Tuning an antibody against a sulfur carrier protein

The target is the sulfur carrier subunit of molybdopterin synthase: MTTIRVVLPAPLRTMVGLEREVDVTVQGEVTQRAVLDVLEREYPALLGTIRGRADGRRRAFIRFFACEEDLSHEDPDAPLPEAVVAGREPYIVLGAMAGG

The starting antibody Fv: VH: QVQLVQSGGEVKKPGASVKVSCKASGYTFTKHPISWVRQAPGQGLEWMGWIYAKNGKTNYEQKFQGRVTMTTDTSTGTAYMELRSLTSDDTAVYYCARLIPLKELDVLYLAMNVWGQGTTVTVSS VL: DIQLTQSPDSLAVSLGERATINCKSSQSLSNGFLPESSLAWYQQKPGQPPKLLIYWNEIRRSGVPDRFSGSGSGTDFTLTISSLQAEDVAVYYCQQSRGGIITFGGGTKVDIK

Structure prediction before any mutation:
Amino acid sequence: MTTIRVVLPAPLRTMVGLEREVDVTVQGEVTQRAVLDVLEREYPALLGTIRGRADGRRRAFIRFFACEEDLSHEDPDAPLPEAVVAGREPYIVLGAMAGG
Amino acid sequence: QVQLVQSGGEVKKPGASVKVSCKASGYTFTKHPISWVRQAPGQGLEWMGWIYAKNGKTNYEQKFQGRVTMTTDTSTGTAYMELRSLTSDDTAVYYCARLIPLKELDVLYLAMNVWGQGTTVTVSS
Amino acid sequence: DIQLTQSPDSLAVSLGERATINCKSSQSLSNGFLPESSLAWYQQKPGQPPKLLIYWNEIRRSGVPDRFSGSGSGTDFTLTISSLQAEDVAVYYCQQSRGGIITFGGGTKVDIK
């Protein structure tokens, strides 16, 4: 079991009642998909805000970031960087206001 | 390990030009813009501009427009900054720094996560 | 052009006490994107290049101690060192990047009282 630090945009933090980061516990291989699957299961209010409900695809105005690199176009099933798995770096969800 | 290694210090006369190099290693050079920042003795930090090796795009601070040229050599992973028509006011340490690149959606989140060691340029008559 | 005004210019704080550094922007740094602000904080010790501590207002860089935190929004931003250590003696700079134009604050020198 691996605890992943997730940073959410302020509006999403407010929806789930968190101040800065949320810890997400992933069983098995740690991937972007696995983290987001657990996040949405633990916090159902987030469903449809990050990924589309029907297709599970990243919404166009959402970005994923870790270790000072943009992960938004990486394979969602590729392992996350070791520093994220070790808890030294957060997995960051970014977003834009509508109209981008 | 990500590193930026700059060329050595230089002494110049007023009216001359200087070209500082910044050799990048440990990452894909075209994925991150390079910024140039100078610091005069006892003074704060002054941004000069950045260059994005992917497409050669530059953005210069207005004060330096017309006097500065920033270039890259992608085959060697090296950024260059040339400053022309030097005066004693250009005496400073010149740094290169790698930017965290986030520009999509017209929002720019630029922070300098890796810095070169600095190059001292002294302009004296 | 966006100007950043840091205050105070210098401060002296006892070891283990809280240090607070303010950065005020001449225009709002709210961009309608999340994180809300592009603000960054740097530490610089004599003879060394600056070191990035905090980016995007509140993201603490890996390897930066937990005692460093960034907060604020709009025009008013704060770097806080919750328990000052001897190695924190340095000059601190804020930095913004709105519109791809980078501006630094004037710096705040932090010393041990």
């Amino acid at each position: 079991m691996t605890t992943i630090r997730v940073v959410l945009p302020a509006p999403l933090r407010t929806m789930v009642g968190l101040e800065r980061e949320v810890d997400v516990t992933v069983q098995g291989e740690v991937t972007q998909r696995a983290v987001l699957d657990v996040l949405e299961r633990e916090y159902p209010a987030l469903l449809g805000t990050i990924r589309g409900r029907a297709d599970g695809r990243r919404r166009a105005f959402i970005r994923f970031f870790a270790c000072e690199e943009d992960l938004s176009h990486e394979d969602p099933d590729a392992p996350l960087p070791e520093a994220v798995v070790a808890g030294r770096e957060p997995y960051i969800v970014l977003g834009a206001m509508a109209g981008g | 390990q990500v590193q930026l290694v700059q060329s050595g210090g230089e002494v110049k006369k007023p009216g001359a030009s200087v070209k500082v190099s910044c050799k990048a290693s440990g990452y894909t050079f075209t994925k991150h813009p390079i910024s140039w920042v100078r610091q005069a003795p006892g003074q704060g930090l002054e941004w000069m501009g950045w260059i994005y090796a992917k497409n050669g795009k530059t953005n210069y601070e207005q004060k330096f427009q017309g006097r500065v040229t920033m270039t890259t050599d992608t085959s060697t992973g090296t950024a260059y900054m040339e400053l022309r028509s030097l005066t004693s006011d250009d005496t400073a340490v010149y740094y290169c720094a790698r930017l965290i690149p986030l520009k999509e959606l017209d929002v720019l989140y630029l922070a300098m996560n890796v810095w070169g060691q600095g190059t001292t340029v002294t302009v004296s008559s | 052009d966006i100007q950043l005004t840091q205050s105070p210019d210098s401060l002296a704080v006892s070891l283990g006490e809280r240090a607070t550094i303010n950065c005020k922007s001449s225009q709002s740094l709210s961009n309608g994107f999340l994180p809300e602000s592009s603000l960054a904080w740097y530490q610089q010790k004599p003879g060394q290049p600056p070191k990035l501590l905090i980016y995007w207002n509140e993201i603490r860089r890996s390897g930066v101690p937990d005692r460093f935190s960034g907060s604020g929004s709009g025009t008013d931003f704060t770097l806080t060192i919750s328990s000052l250590q001897a190695e924190d003696v340095a000059v601190y700079y804020c930095q913004q990047s709105r519109g791809g134009i980078i501006t630094f604050g004037g710096g705040t020198k932090v010393d041990i009282k």

The site centers on an exposed hydrophobic patch, formed by strand residues F65, I92 and L94, with F61, P9, P11 and G95 nearby. Around it lie the positive R13, R20 and R63 and the negative E68, E69, D70 and E89. The antibody approaches mainly with CDR-H3, CDR-L1 and CDR-L2.

Antibody residues always carry VH or VL, and residues without a prefix belong to the target. Numbering is sequential along each chain. All structures and outcomes here are a model's predictions, and none has been measured. Each mutant is built on the running best and compared with it, beginning with the starting design.

Which way does predicted binding move with VH I100S? This CDR-H3 isoleucine rests against F65 and E68.

Prediction: Downward. Serine makes no lasting contact, although VL W56 picks up I92. A small polar side chain probably cannot replace isoleucine's greasy surface against the F65 ring. The isoleucine stays.

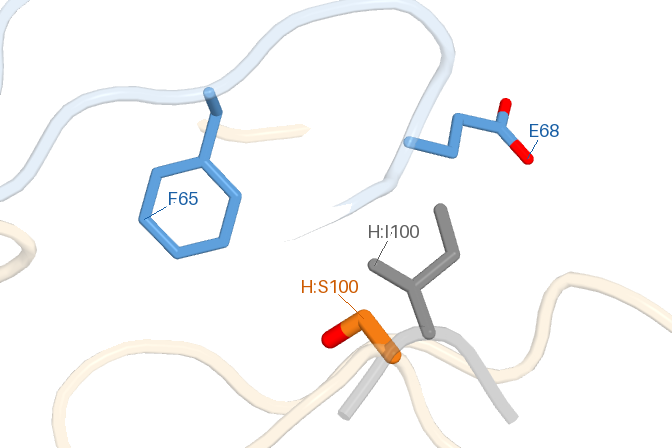
VH I100S beside F65 and E68, with the old side chain gray, the new one orange and target residues blue. The close-ups each come from a single predicted structure, whose polar contacts are dashed; the text counts only contacts that most of the models share.

True or false: VL F33I strengthens predicted binding. This CDR-L1 phenylalanine lies against L94 and G95.

Prediction: False; binding is essentially unchanged. Isoleucine only grazes F61, while neighboring VL L34 loses P9, P11 and its backbone hydrogen bond to G95. The contacts don't explain why these losses cost so little. The mutation is not kept.

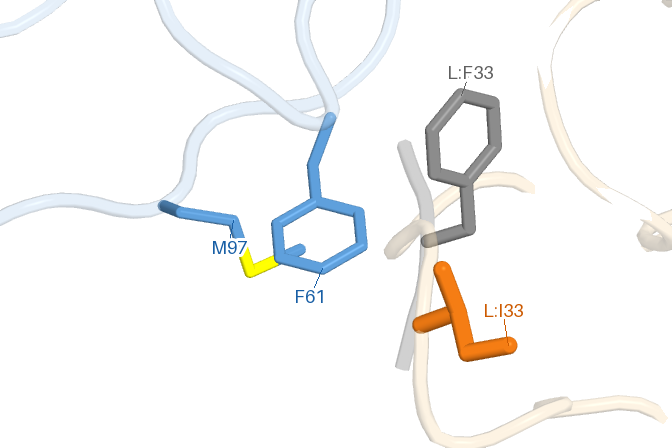
VL F33I with F61 and M97.

Is VH L102R with VH N113L likely to improve, impair or maintain binding? In CDR-H3, the leucine brushes D70, and the asparagine hydrogen-bonds to E68.

Prediction: Likely impairs, severely. The model cannot place this mutant reliably, so there are no contacts to read. Leucine cannot make asparagine's hydrogen bond, and arginine brings charge near the hydrophobic patch, but either could be responsible. Both are dropped.

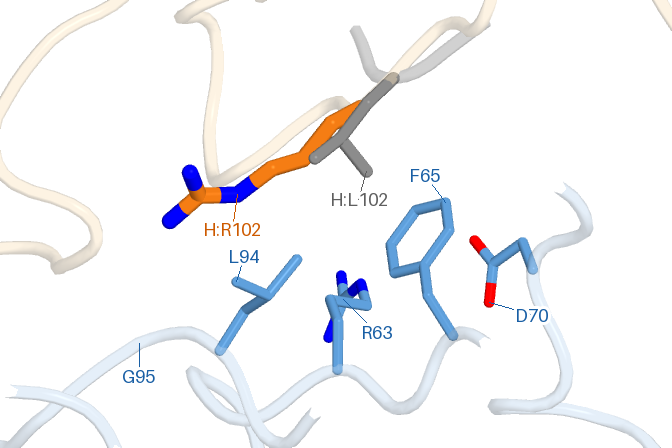
VH L102R with R63, F65, D70 and L94.

If VL P35A and VL R60L were made, would predicted binding suffer? The proline touches L94, and the arginine sits near another positive charge, R20.

Prediction: No, binding would improve, and this becomes the running best. Alanine just reaches A96, and leucine skims R20. VH L110 and VL Y55 gain F65, while VL L34 gives up P9, P11 and its hydrogen bond to G95. Relief of charge repulsion and a freer CDR-L1 backbone are both plausible causes.

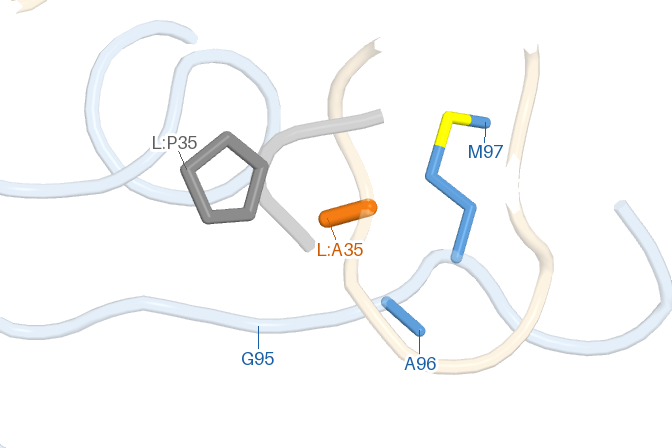
VL P35A with G95, A96 and M97.

What is the expected consequence of VL N31R, VL F33A and VL Y55G together? The asparagine has no regular partner. The phenylalanine now touches R63 and shares a backbone hydrogen bond with A96, and the framework tyrosine meets F65.

Prediction: Greatly reduced binding, with no trustworthy model of the complex. Removing both rings may strip away packing surface and loop support, though the added charge could also matter. The running best stands.

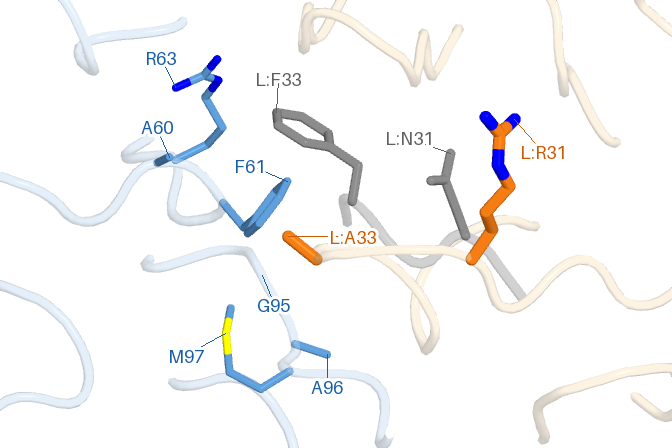
VL F33A and VL N31R with F61, R63, G95 and A96.

Which way does predicted binding move with VL L34F? The leucine now makes only glancing contact with G95 and A96.

Prediction: Upward. Phenylalanine settles against F61, R63 and G95. Its broad, flat ring probably fills space that leucine left open, and suits both an aromatic neighbor and an arginine. The gain belongs to this mutation alone, which joins the running best.

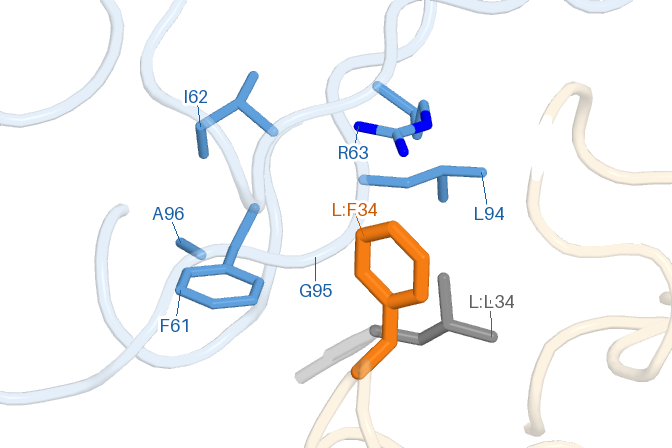
VL L34F with F61, R63, L94 and G95.

True or false: VL E36Q strengthens predicted binding. This CDR-L1 glutamate has no persistent target contact.

Prediction: False; binding gets weaker. Glutamine reaches P9 and L94 and hydrogen-bonds to the V93 backbone, and CDR-L2 adds contacts too. However, VL F34 loses F61, which may outweigh those gains in this version of the loop. Glutamate stays.

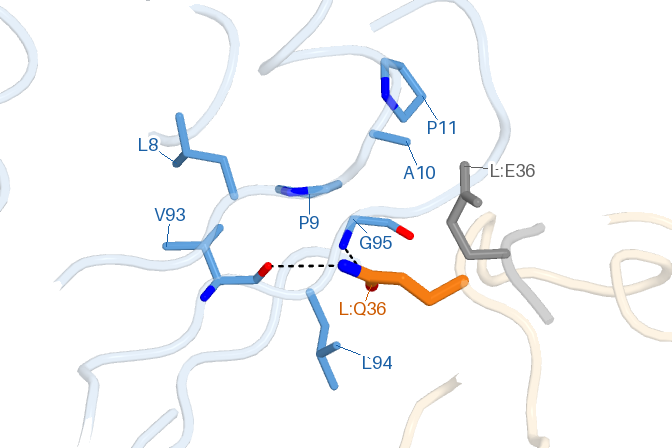
VL E36Q with P9, V93 and L94.

Is VH K103E with VH E104V likely to improve, impair or maintain binding? The lysine touches D70 and bonds to it through the backbone, while the glutamate hydrogen-bonds to H73.

Prediction: Likely maintains. The backbone bond switches to R63, and valine meets F61 and R63. Meanwhile VH L110 loses F65, VL F34 loses R63 and VL I59 loses I92. The exchange looks roughly even, and neither mutation is adopted.

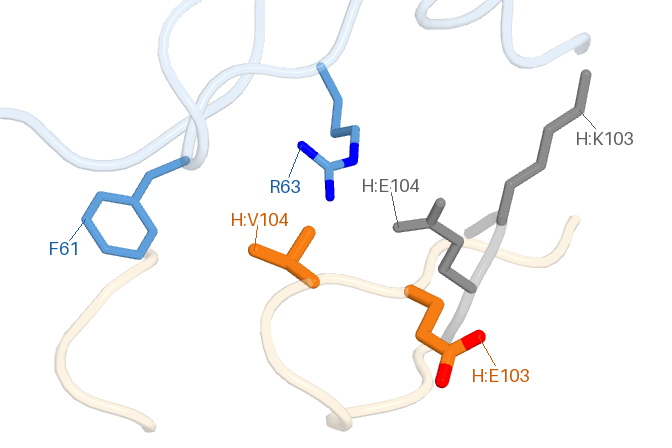
VH E104V and VH K103E with F61 and R63.

If VH L102K were made, would predicted binding suffer? The leucine currently leans on F65.

Prediction: Yes, badly, so leucine stays. Lysine still touches F65, as VL W56 now does, but VH L110 loses F65 and VL F34 loses R63. A positive charge is probably costly between a hydrophobic patch and R63, which also fits the earlier mutant with arginine here.

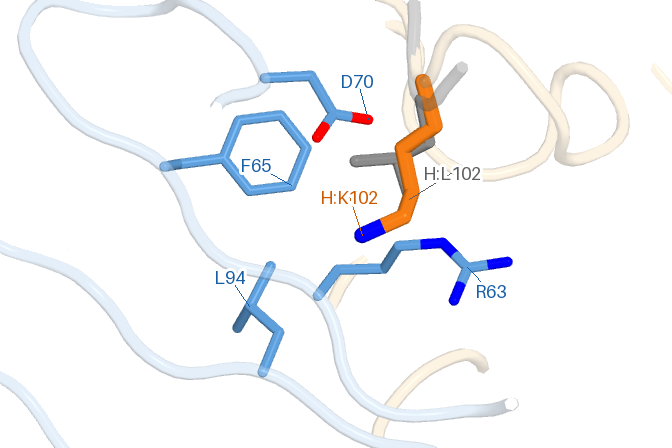
VH L102K with R63, F65, D70 and L94.

What is the expected consequence of VL Y55F with VL S62A? The tyrosine lightly touches E68 and I92, and the serine hydrogen-bonds to E89 and the R88 backbone.

Prediction: Reduced binding. Each mutation removes a hydroxyl. Phenylalanine still skims I92, but alanine loses the serine's hydrogen bonds, and the bond from VH E104 to H73 goes too. The serine is the likelier cause, though it is not tested alone. Both mutations are discarded.

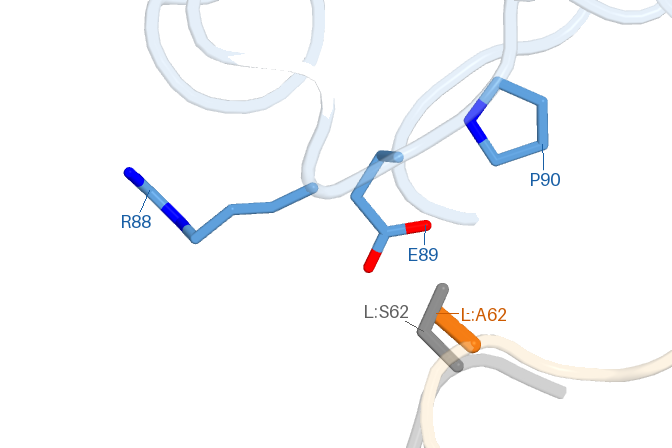
VL S62A with R88, E89 and P90.

Which way does predicted binding move with VL A35P and VL E58P? The alanine has no stable contact, while the CDR-L2 glutamate forms salt bridges with R13 and R20.

Prediction: Sharply downward. The restored VL P35 meets P11 and G95, but VL P58 contacts nothing consistently, and CDR-H3 contacts with H73 and F65 are lost. The missing salt bridges are a likely cost, and either proline could strain its loop. Neither is kept.

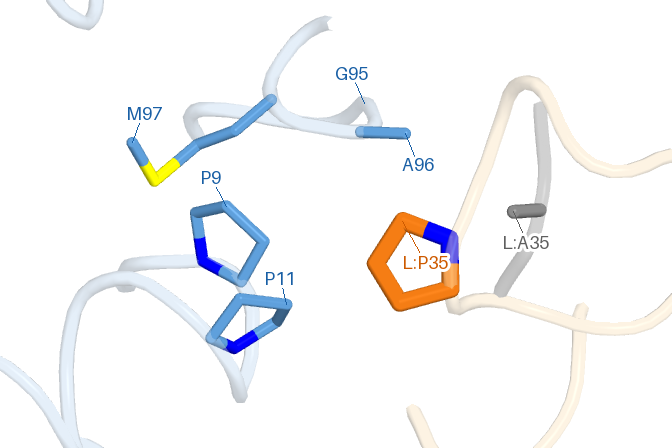
VL A35P with P9, P11 and G95.

True or false: VH E104F with VL E36Q strengthens predicted binding. The VH glutamate bonds to H73, and the VL glutamate has no steady partner.

Prediction: False; binding is about the same. Phenylalanine lies against F61 and R63, and glutamine touches L94. Since the glutamine alone was unfavorable, the ring may be compensating. The running best is unchanged.

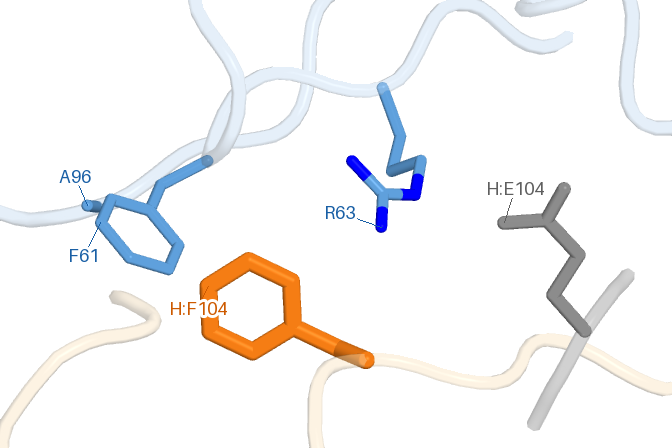
VH E104F with F61, R63 and A96.

Is VH E104H with VL F34Y likely to improve, impair or maintain binding? The glutamate bonds to H73, and the phenylalanine sits against F61, R63 and G95.

Prediction: Likely impairs. Histidine touches F61 and hydrogen-bonds to R63 and the A60 backbone. Tyrosine keeps R63 and G95 but trades F61 for L94, and VL S62 loses its bond to R88. The added hydroxyl may unseat the ring, though histidine could share the blame. Both are set aside.

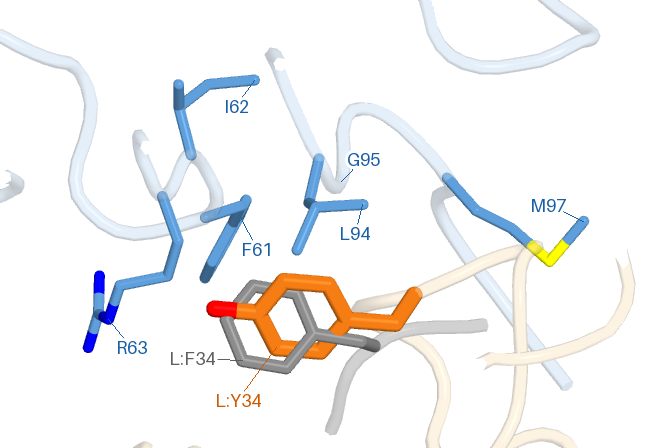
VL F34Y with F61, R63, L94 and G95.

If VH P33W, VL F33N and VL N57G were made, would predicted binding suffer? Of the old residues, only the phenylalanine has a regular partner, F61.

Prediction: No, it would hold steady. VL N33 keeps the F61 contact, suggesting that a ring is unnecessary there, and the other new residues stay clear of the target. VL W56 gains F65 as VH L110 loses it, and VH E104 leaves H73. This mutant is not carried forward.

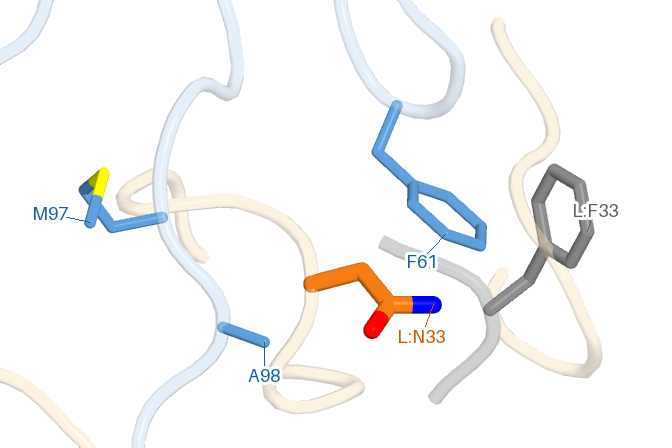
VL F33N with F61, M97 and A98.

What is the expected consequence of VL F33N, VL E36Q and VL N57G together? Again, only the phenylalanine starts with a partner, F61.

Prediction: Enhanced binding, making this the running best. VL N33 holds F61, while VL Q36 touches L94 and hydrogen-bonds to the G95 backbone. VL G57 stays off the target. VL A35 gains G95, VH H32 presses against E69, and VH E104 moves from H73 to F61, although VH L110 loses F65. The glutamine hurt alone, and its companions were neutral alongside VH P33W, so the benefit may depend on the combination reseating CDR-L1.

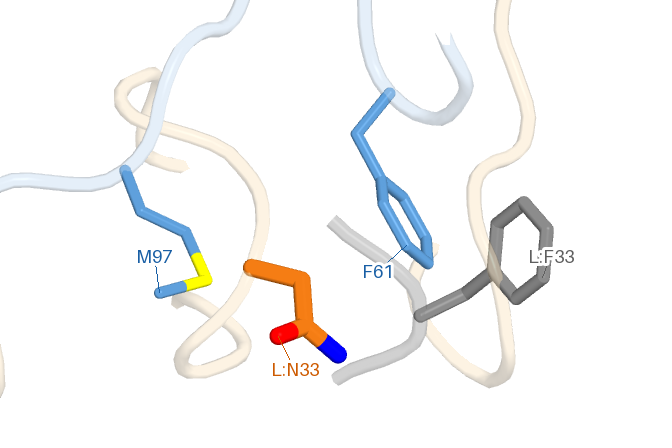
VL F33N with F61 and M97.

Which way does predicted binding move with VH N113I, VL F34P and VL A35Q? The asparagine hydrogen-bonds to E68. The phenylalanine spans F61, R63, L94 and G95, and the alanine meets P11 and G95.

Prediction: Steeply downward. Isoleucine touches E68 without a hydrogen bond, proline shifts to P9, P11 and G95, and glutamine hardly reaches P11. VH E104 and VH L105 also lose F61. Both the missing ring and the missing bond are plausible causes, and the mutant is dropped.

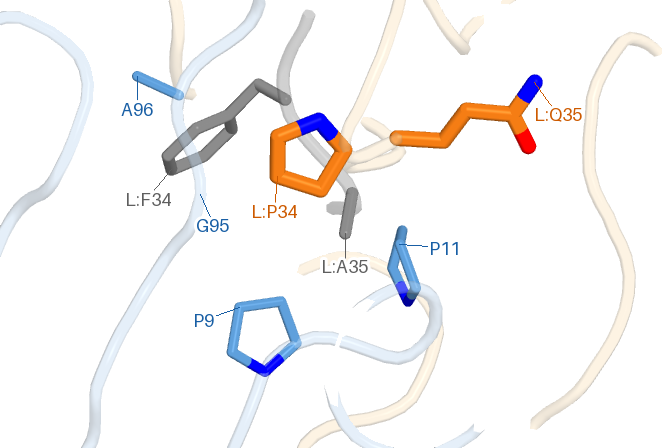
VL F34P and VL A35Q with P9, P11 and G95.

True or false: VH H32F, VL N33D and VL L60Q together strengthen predicted binding. The histidine hydrogen-bonds to E69, the asparagine touches F61, and the leucine brushes R20.

Prediction: False; binding gets weaker. Phenylalanine touches E69 but cannot hydrogen-bond to it, aspartate leaves F61 for M97, and glutamine finds no partner. A new salt bridge from VH K31 to E69 apparently fails to cover the losses. None of these mutations is kept.

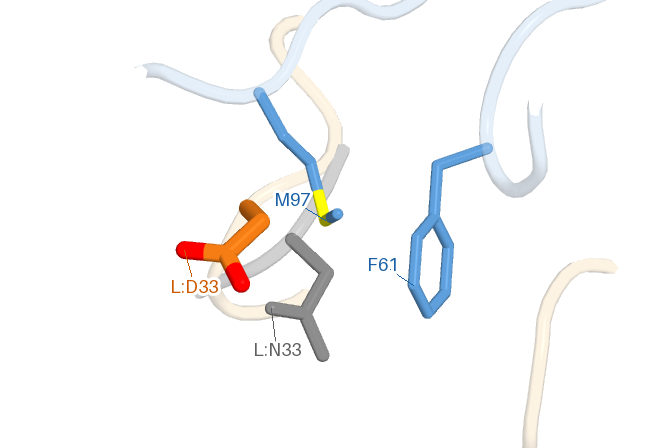
VL N33D with F61 and M97.

The best design overall carries VL F33N, VL L34F, VL P35A, VL E36Q, VL N57G and VL R60L, with VH unchanged. It is predicted to bind far better than the start, and its interface is modelled with confidence.

The final sequences: VH: QVQLVQSGGEVKKPGASVKVSCKASGYTFTKHPISWVRQAPGQGLEWMGWIYAKNGKTNYEQKFQGRVTMTTDTSTGTAYMELRSLTSDDTAVYYCARLIPLKELDVLYLAMNVWGQGTTVTVSS VL: DIQLTQSPDSLAVSLGERATINCKSSQSLSNGNFAQSSLAWYQQKPGQPPKLLIYWGEILRSGVPDRFSGSGSGTDFTLTISSLQAEDVAVYYCQQSRGGIITFGGGTKVDIK

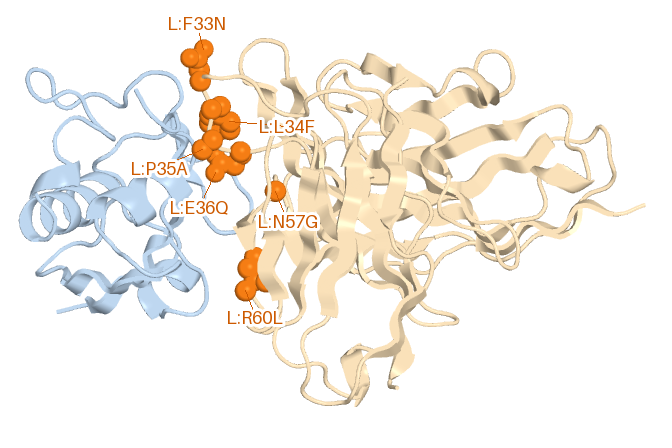
The final complex, with the target pale blue, the antibody pale orange and side chains that differ from the start as orange spheres.

So what does this target want? The predictions favor hydrophobic cover around F65, I92 and L94, supplied by VH I100, VH L102, VL W56 and VL I59, and a phenylalanine at VL 34 against F61, R63 and G95. Single mutations support VH I100, VH L102 and VL F34 most directly. Nearby, they favor a small VL A35 and a VL Q36 that bonds to the target's backbone, the latter in company with VL N33 and VL G57.

Around the rim, the predictions favor matched polar partners: hydrogen-bond donors at VH 32 for E69, VH 113 for E68 and VL 62 for R88 and E89, an acid at VL 58 for R13, and a base at VL 61 for E68. This evidence is softer, coming from combined mutations or modelled contacts alone. VL 33 and VH 104 appear more tolerant.

The predictions argue against positive charge at VH 102 or facing R20, a small polar residue at VH 100, and swapping the rim's hydrogen-bonding side chains for greasy ones. They also caution against extra contacts that come at the cost of the fit between VL F34 and F61.